# Design review: a minibinder for the Moabitevirus capsid maturation protease

The target is the capsid maturation protease of Moabitevirus, possibly a single domain of it.

Target sequence: MSEHSRVVNEDGTITIFVSKLGVPSKIDGRIYNASEEVIDKFTKDNIGKVVGTFGHPDMTGFVDVADYFKRLEAKDLFNSIGILVDANLKVDEPYLVIEPSKRLKKMVDDNVPFGLGIRAIVIAHSLESNNVLTIEKLIGYDVVTK

Starting binder: MSNYEKLIKMADEFWRIKAKLKKKREYKKGNNKVYEGEASDGRSLTIIQDPKGFAKFILKDKEGNVKIIEPTVFLDFKLQ

The two are predicted to dock like this:
């Protein structure tokens, strides 16, 4: 029996464990590093706010580069997974504590399989060497299936 | 201003000032849309956009140095 990746807390919040930064990703094998400053800013900027959406945002239809990043960073209240209560991304088993939306709570109560996908901005400096990447900004975590 | 904000501003400037670009191309490559713009001094911007609109921004300076800005999304856990 595998360990559950989420815990329903006594106060009704949900603790959801997320991928550790700085180790090879199971999806593409690349290492995504984030400095303590980037992690601290994510926590500071997002406590008490929408932390992500169901699915990743639809990025079609942007009109310029500034608009693209504005849409990427937007807080979508209508498709929200919930409000960030706490985060600890600097430990061996990193996690978020979320005050869940009604939909997220039901998915957890019904044991629907899902994970949290990171939404971030990264910069690479070479087309030849992009196996180790630096996260410049953590934006949020979205519910993904599969 | 952070490094990525500087790069975004530079890419947006390239995008908005199309009249100064010597060469501009838009085409499809597989399922992706590609936009390429090149200034007379050798600087360039390439945008590769997937069907959901997620984009990779490839900036090249006049010395040929490349910066790539992209969103990153991945599944954190596979649940049973």
């Amino acid at each position: 029996m595998s360990e559950h990746s989420r815990v329903v807390n006594e106060d009704g919040t949900i603790t959801i464990f997320v991928s550790k930064l700085g180790v090879p990703s199971k999806i593409d094998g690349r290492i995504y590093n984030a400095s303590e400053e980037v992690i601290d800013k994510f926590t500071k900027d997002n406590i008490g706010k929408v932390v992500g959406t169901f699915g990743h945002p639809d990025m079609t239809g942007f009109v310029d580069v500034a608009d693209y990043f504005k849409r990427l960073e937007a807080k979508d209240l209508f498709n929200s997974i919930g409000i960030l209560v706490d985060a600890n991304l600097k430990v061996d088993e990193p996690y978020l504590v979320i005050e869940p939306s009604k939909r997220l709570k039901k998915m957890v109560d019904d044991n629907v399989p899902f994970g949290l996908g990171i939404r971030a901005i990264v910069i690479a400096h070479s087309l030849e060497s992009n196996n180790v990447l630096t996260i410049e900004k953590l934006i949020g975590y979205d519910v993904v299936t599969k | 201003m952070s490094n990525y904000e500087k790069l975004i501003k530079m890419a947006d400037e390239f995008w908005r000032i199309k009249a100064k670009l010597k060469k501009k191309r838009e085409y499809k490559k597989g399922n992706n849309k590609v936009y390429e713009g090149e200034a007379s001094d050798g600087r360039s911007l390439t945008i590769i956009q997937d069907p959901k609109g997620f984009a990779k921004f490839i900036l090249k300076d006049k010395e040929g140095n490349v910066k790539i800005i992209e969103p990153t999304v991945f599944l954190d856990f596979k649940l049973q």

Every structure and every effect on binding described here comes from computation, not from experiment.

## 1. Y4K and W15F

Both replacements fall in the binder's first helix. Y4 rests against target I121, E136 and K137 and hydrogen-bonds to K137, while W15 covers target D64 and V65 and bonds to the V63 backbone. Predicted outcome: essentially no change in affinity.

K4 forms a salt bridge with target E73 but sits near the like-charged K137, effects that may offset each other. F15 retains only target D64. The starting design remains the incumbent.

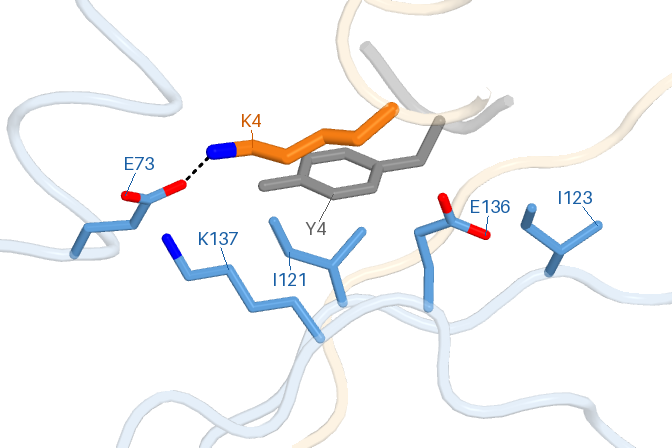
Y4K near target E73, I121 and K137, with the old side chain gray, the new one orange and target residues blue. Only one of the repeated predictions is pictured each time, with dashes for its possible hydrogen bonds; a bond that most other predictions lack is treated as absent in the text.

## 2. F57K and D76E

Binder F57, in strand 4, lies against target V65, Y68 and F69. D76, in the binder's tail, contacts target V18 and hydrogen-bonds with S19 and L116. Once these replacements are introduced, the predicted interaction weakens sharply.

The candidate cannot be placed reliably, so its contacts are unknown. A lysine facing a hydrophobic patch is a plausible cause, although E76 may contribute.

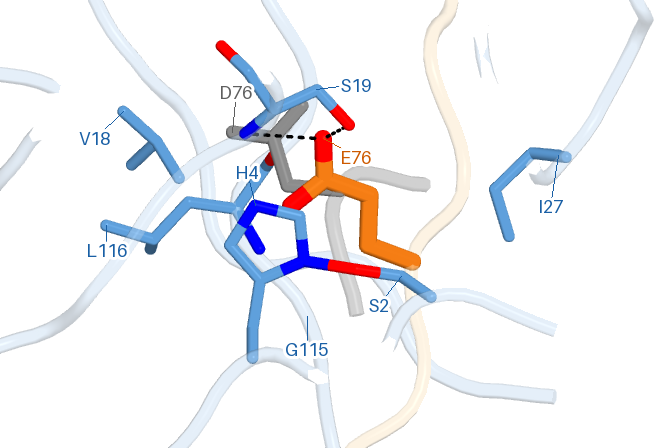
D76E near target V18, S19 and L116.

## 3. L75Y and L79F

In the binder's tail, L75 touches target V144 and L79 touches target P113. The short version: no real change in binding is expected.

Y75 only grazes target G117, and F79 stays on target P113. Neither ring appears to find extra surface to bury, and the incumbent stands.

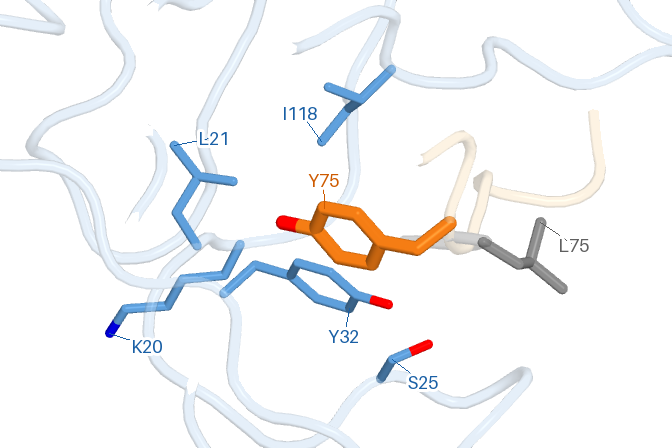
L75Y near target K20, L21 and Y32, with the old binder laid onto the new pose.

## 4. G53V and F57W

In binder strand 4, G53 skims target M59, T60, F62 and Y68, and F57 meets target V65, Y68 and F69. The predicted outcome is a loss of affinity.

No dependable pose emerges. Both replacements add bulk, so crowding is possible, but neither can be singled out.

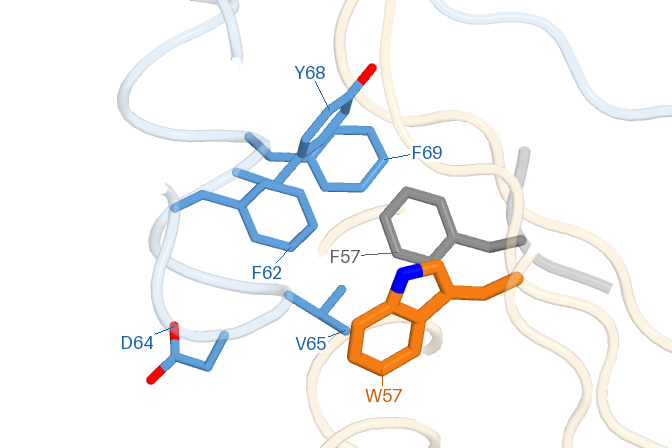
F57W near target V65, Y68 and F69, with the candidate laid onto the earlier design's pose.

## 5. L75S and F77D

Binder L75 leans on target V144, while F77 makes only faint contact with target F114 and G115. With both replacements in place, the modelled interaction strengthens.

S75 meets target I27, and D77 hydrogen-bonds with target S19, S25 and the K26 backbone. These polar contacts may anchor the tail. The candidate becomes the incumbent, carrying both replacements forward.

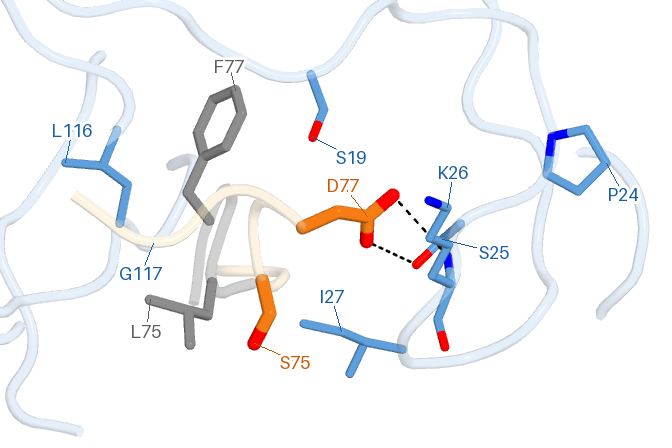
F77D and L75S near target S19, S25, K26 and I27.

## 6. Y4K and F74S

Binder Y4 now hydrogen-bonds to target E73 and touches I121 and K137. In the tail, F74 nestles among target L21, Y32, I118 and I135. In short, predicted binding is much worse.

K4 has no stable partner, and S74 keeps only its backbone bond to target I118. Since candidate 1 tolerates Y4K, the missing ring at 74 is the likelier cause in this pose, though the backgrounds differ.

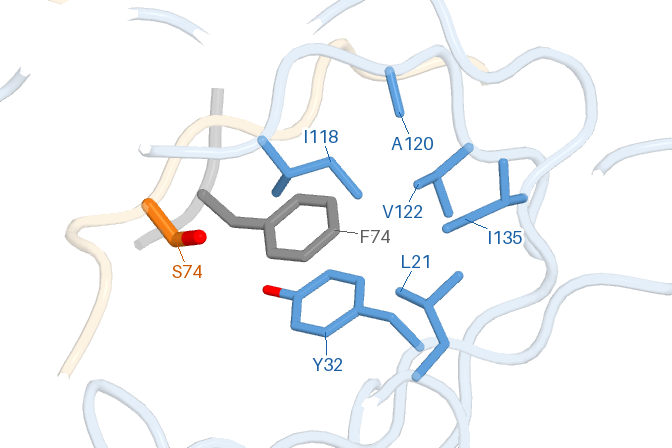
F74S near target L21, Y32, I118 and I135.

## 7. K67A and Q80M

Binder K67, in strand 5, brushes target I123, A124 and H125. The terminal Q80 hydrogen-bonds with target H4, R6, F17 and F114. Predicted outcome: loss of affinity.

A67 remains marginal, while M80 gives up those bonds and touches only target P113. The lost terminal attachment may explain the decline.

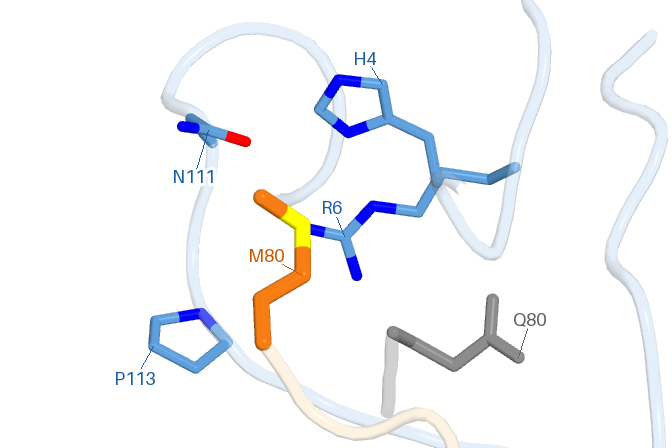
Q80M near target H4, R6 and P113, with the old binder laid onto the new pose.

## 8. F54Y and P71M

Binder F54, in strand 4, fits among target H56, P57, M59 and L72. P71, in strand 5, sits on target Y68 and F69. Once both are replaced, the computed interaction weakens.

Y54 gains a hydrogen bond to the target P57 backbone but leaves L72, and binder M71 trades the two target rings for that leucine. The new bond apparently does not repay the disturbed packing.

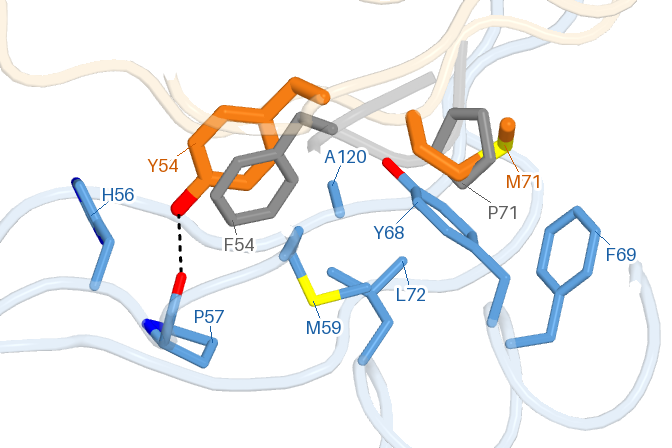
F54Y and P71M near target H56, P57, Y68 and L72.

## 9. I69E and L79I

Binder I69, in strand 5, contacts target F69 and I123. L79 bonds through its backbone to target S5 and touches K146. The short version: binding is predicted to be far worse.

E69 scarcely reaches target V122 and I123, and I79 moves to target F114. A carboxylate probably suits the hydrophobic surface poorly, though the tail's lost bonds could also matter.

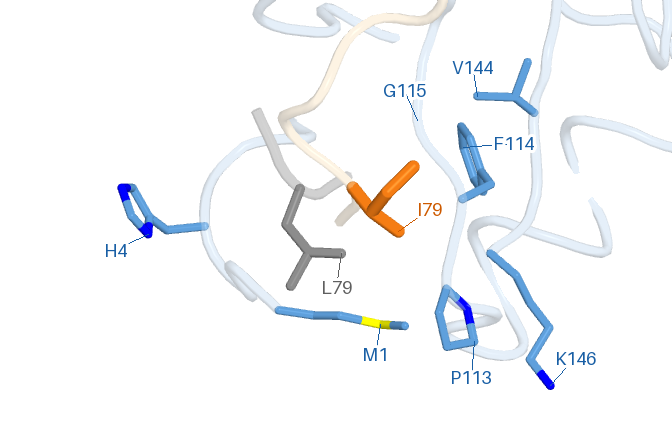
L79I near target P113, F114 and K146.

## 10. K52N and F74Y

Binder loop residue K52 shares a backbone hydrogen bond with target M59, and F74 contacts target L21, Y32, I118 and I135. The prediction is about the same affinity.

N52 makes only glancing contact, while Y74 retains target Y32 and I118, including the backbone bond. Set beside F74S, this suggests that either ring serves in this pose. Candidate 5 remains the incumbent.

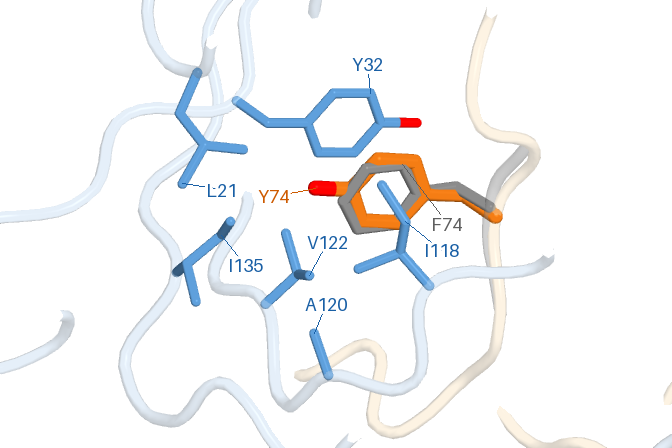
F74Y near target L21, Y32 and I118.

## 11. V73P and D77F

Binder V73, just past strand 5, touches target H56 and R119, and D77 bonds with target S19, S25 and K26. Once proline is introduced and F77 restored, the predicted interaction strengthens greatly.

The pose shifts. P73 keeps the valine's partners, F77 has no lasting contact, and F74 loses target L21, Y32 and its bond to I118. Meanwhile binder Y4 gains packing against target F69, E73 and E136. Proline may stiffen the strand's exit and favor a seating less reliant on the tail, but its effect is not isolated. This is the new incumbent.

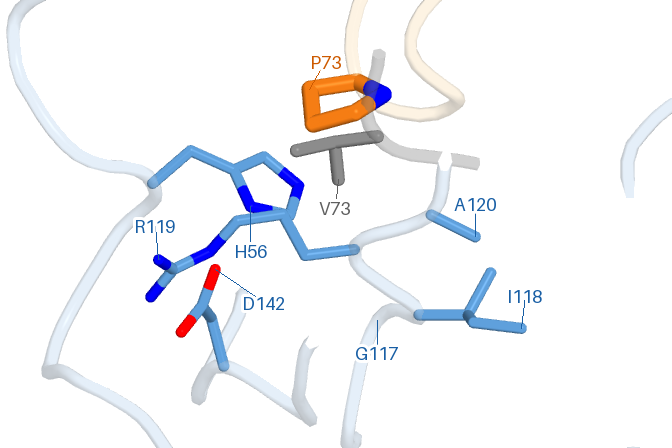
V73P near target H56 and R119.

## 12. K52T, F57M and E70Y

Binder K52 bonds to the backbones of target M59 and T60, and F57 touches target V65 and Y68. E70, in strand 5, pairs with target V122 and forms a salt bridge with R30. In brief, binding is expected to be much worse.

In a shifted pose, T52 loses its backbone bonds and M57 keeps the same partners. Y70 holds target V122 and reaches L133 but forfeits the salt bridge. Either polar loss could be responsible.

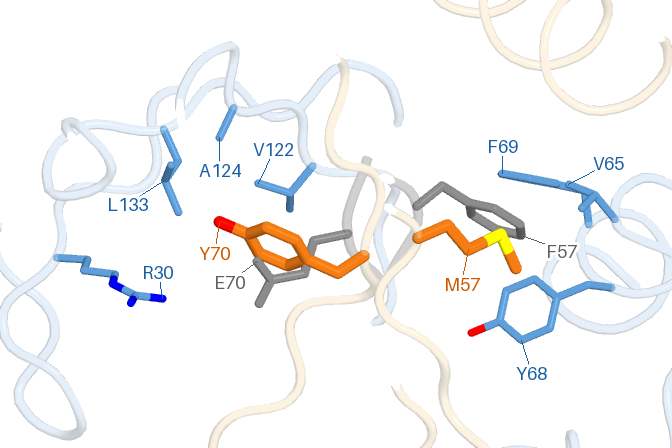
E70Y and F57M near target R30, V65, Y68 and V122.

## 13. K52F and T72E

Binder K52 pairs with target M59 and T60. T72, ending strand 5, lies against target Y32, I118 and A120 and hydrogen-bonds to the backbones of the latter two. Predicted outcome: a large loss of affinity.

The binder shifts, F52 keeps only the bond to target M59, and E72 turns toward target H56 and R119. Charge probably fits the threonine's largely nonpolar site badly, though F52 may share the blame.

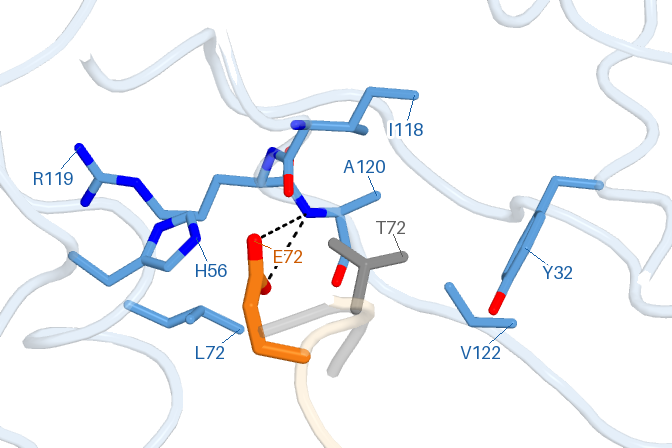
T72E near target Y32, H56, R119 and A120.

## 14. N3R, K52Q and T72M

Binder N3, in the first helix, hardly reaches target E136. K52 bonds with target M59 and T60, and T72 contacts target Y32, I118 and A120. With all three replaced, the modelled interaction strengthens.

R3 forms a salt bridge with target E136, and Q52 preserves the loop's backbone bonds. M72 keeps its pairing with target A120 and extends its packing to V122. Charge complementarity and fuller hydrophobic contact may both help. All three replacements pass into the new incumbent.

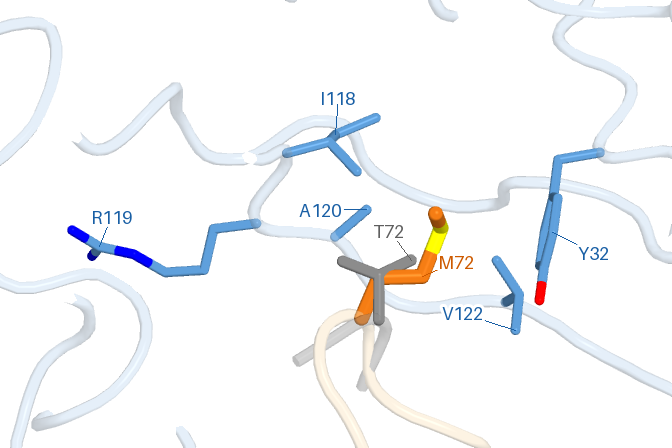
T72M near target Y32, I118, A120 and V122.

## 15. F54R and I69V

Binder F54 sits among target H56, P57, M59 and L72, while I69 now lightly touches target F69 and I121 through I123. The short version: predicted binding is far weaker.

R54 retains only target M59, and V69 settles on target I123. Exchanging a well-packed ring for a flexible, charged chain seems the larger cost.

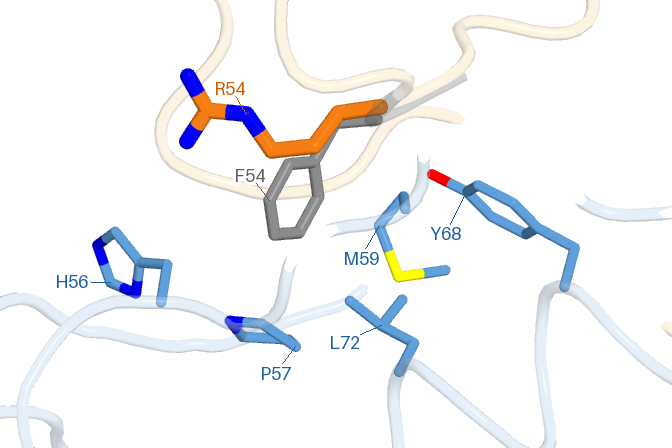
F54R near target H56, P57, M59 and L72.

## 16. A55W, P73N and F77I

Binder A55, in strand 4, tucks against target F62 and Y68. P73 touches target H56, and F77 has no consistent partner. The predicted outcome is a steep loss of affinity.

W55 contacts target D64, V65 and Y68, N73 stays on target H56, and I77 finds target I27 and V144. Binder W15 and Q49 lose target F62, and binder A11 loses target V65. The bulky indole may pry this region apart, and removing the proline may add to the cost.

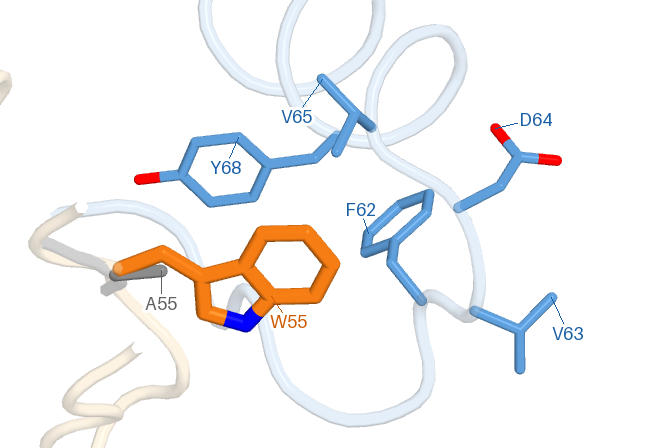
A55W near target F62, D64, V65 and Y68.

## 17. Q49L and M72F

Binder Q49, in strand 3, touches target F62, and M72 contacts target Y32, I118, A120 and V122. Once these replacements are introduced, the computed interaction weakens markedly.

L49 keeps target F62. F72 swings toward target H56 and R119, losing Y32, V122 and the backbone bond to A120. A rigid ring may not fit where methionine can bend.

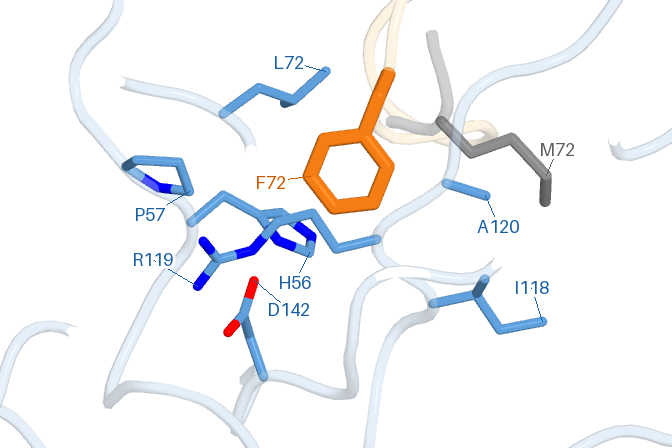
M72F near target H56, I118, R119 and A120.

## The final design and what the target favors

Candidate 14 is the best overall, with predicted binding far better than the start. It carries N3R, K52Q, T72M, V73P and L75S, with position 77 back to phenylalanine.

Final binder: MSRYEKLIKMADEFWRIKAKLKKKREYKKGNNKVYEGEASDGRSLTIIQDPQGFAKFILKDKEGNVKIIEPMPFSDFKLQ

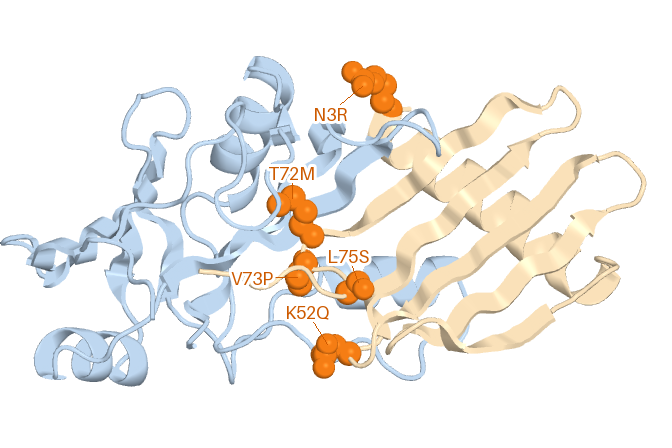
The final complex, with the target pale blue, the binder pale orange and side chains that differ from the start as orange spheres.

The predictions favor a binder whose strand 5 pairs, through the backbones of I68, E70 and M72, with target A124, V122 and A120. They favor an acid at binder position 70 opposite target R30, a flexible hydrophobic chain at 72 and proline at 73. Beyond that proline, the tail makes no firm contact in the final, confidently modelled interface.

The target surface from H56 to E73 is best matched by phenylalanines at binder positions 54 and 57, a small residue at 55, and helix packing from Y4, I8, A11 and W15. Binder R3 complements target E136, and either lysine or glutamine at 52 supports the backbone bonds to target M59 and T60.

The predictions disfavor charge at binder positions 54, 57, 69 and 72, tryptophan at 55 or 57, and aromatic rings at 70 or 72. Every candidate combines replacements, so each of these single-position preferences remains an inference.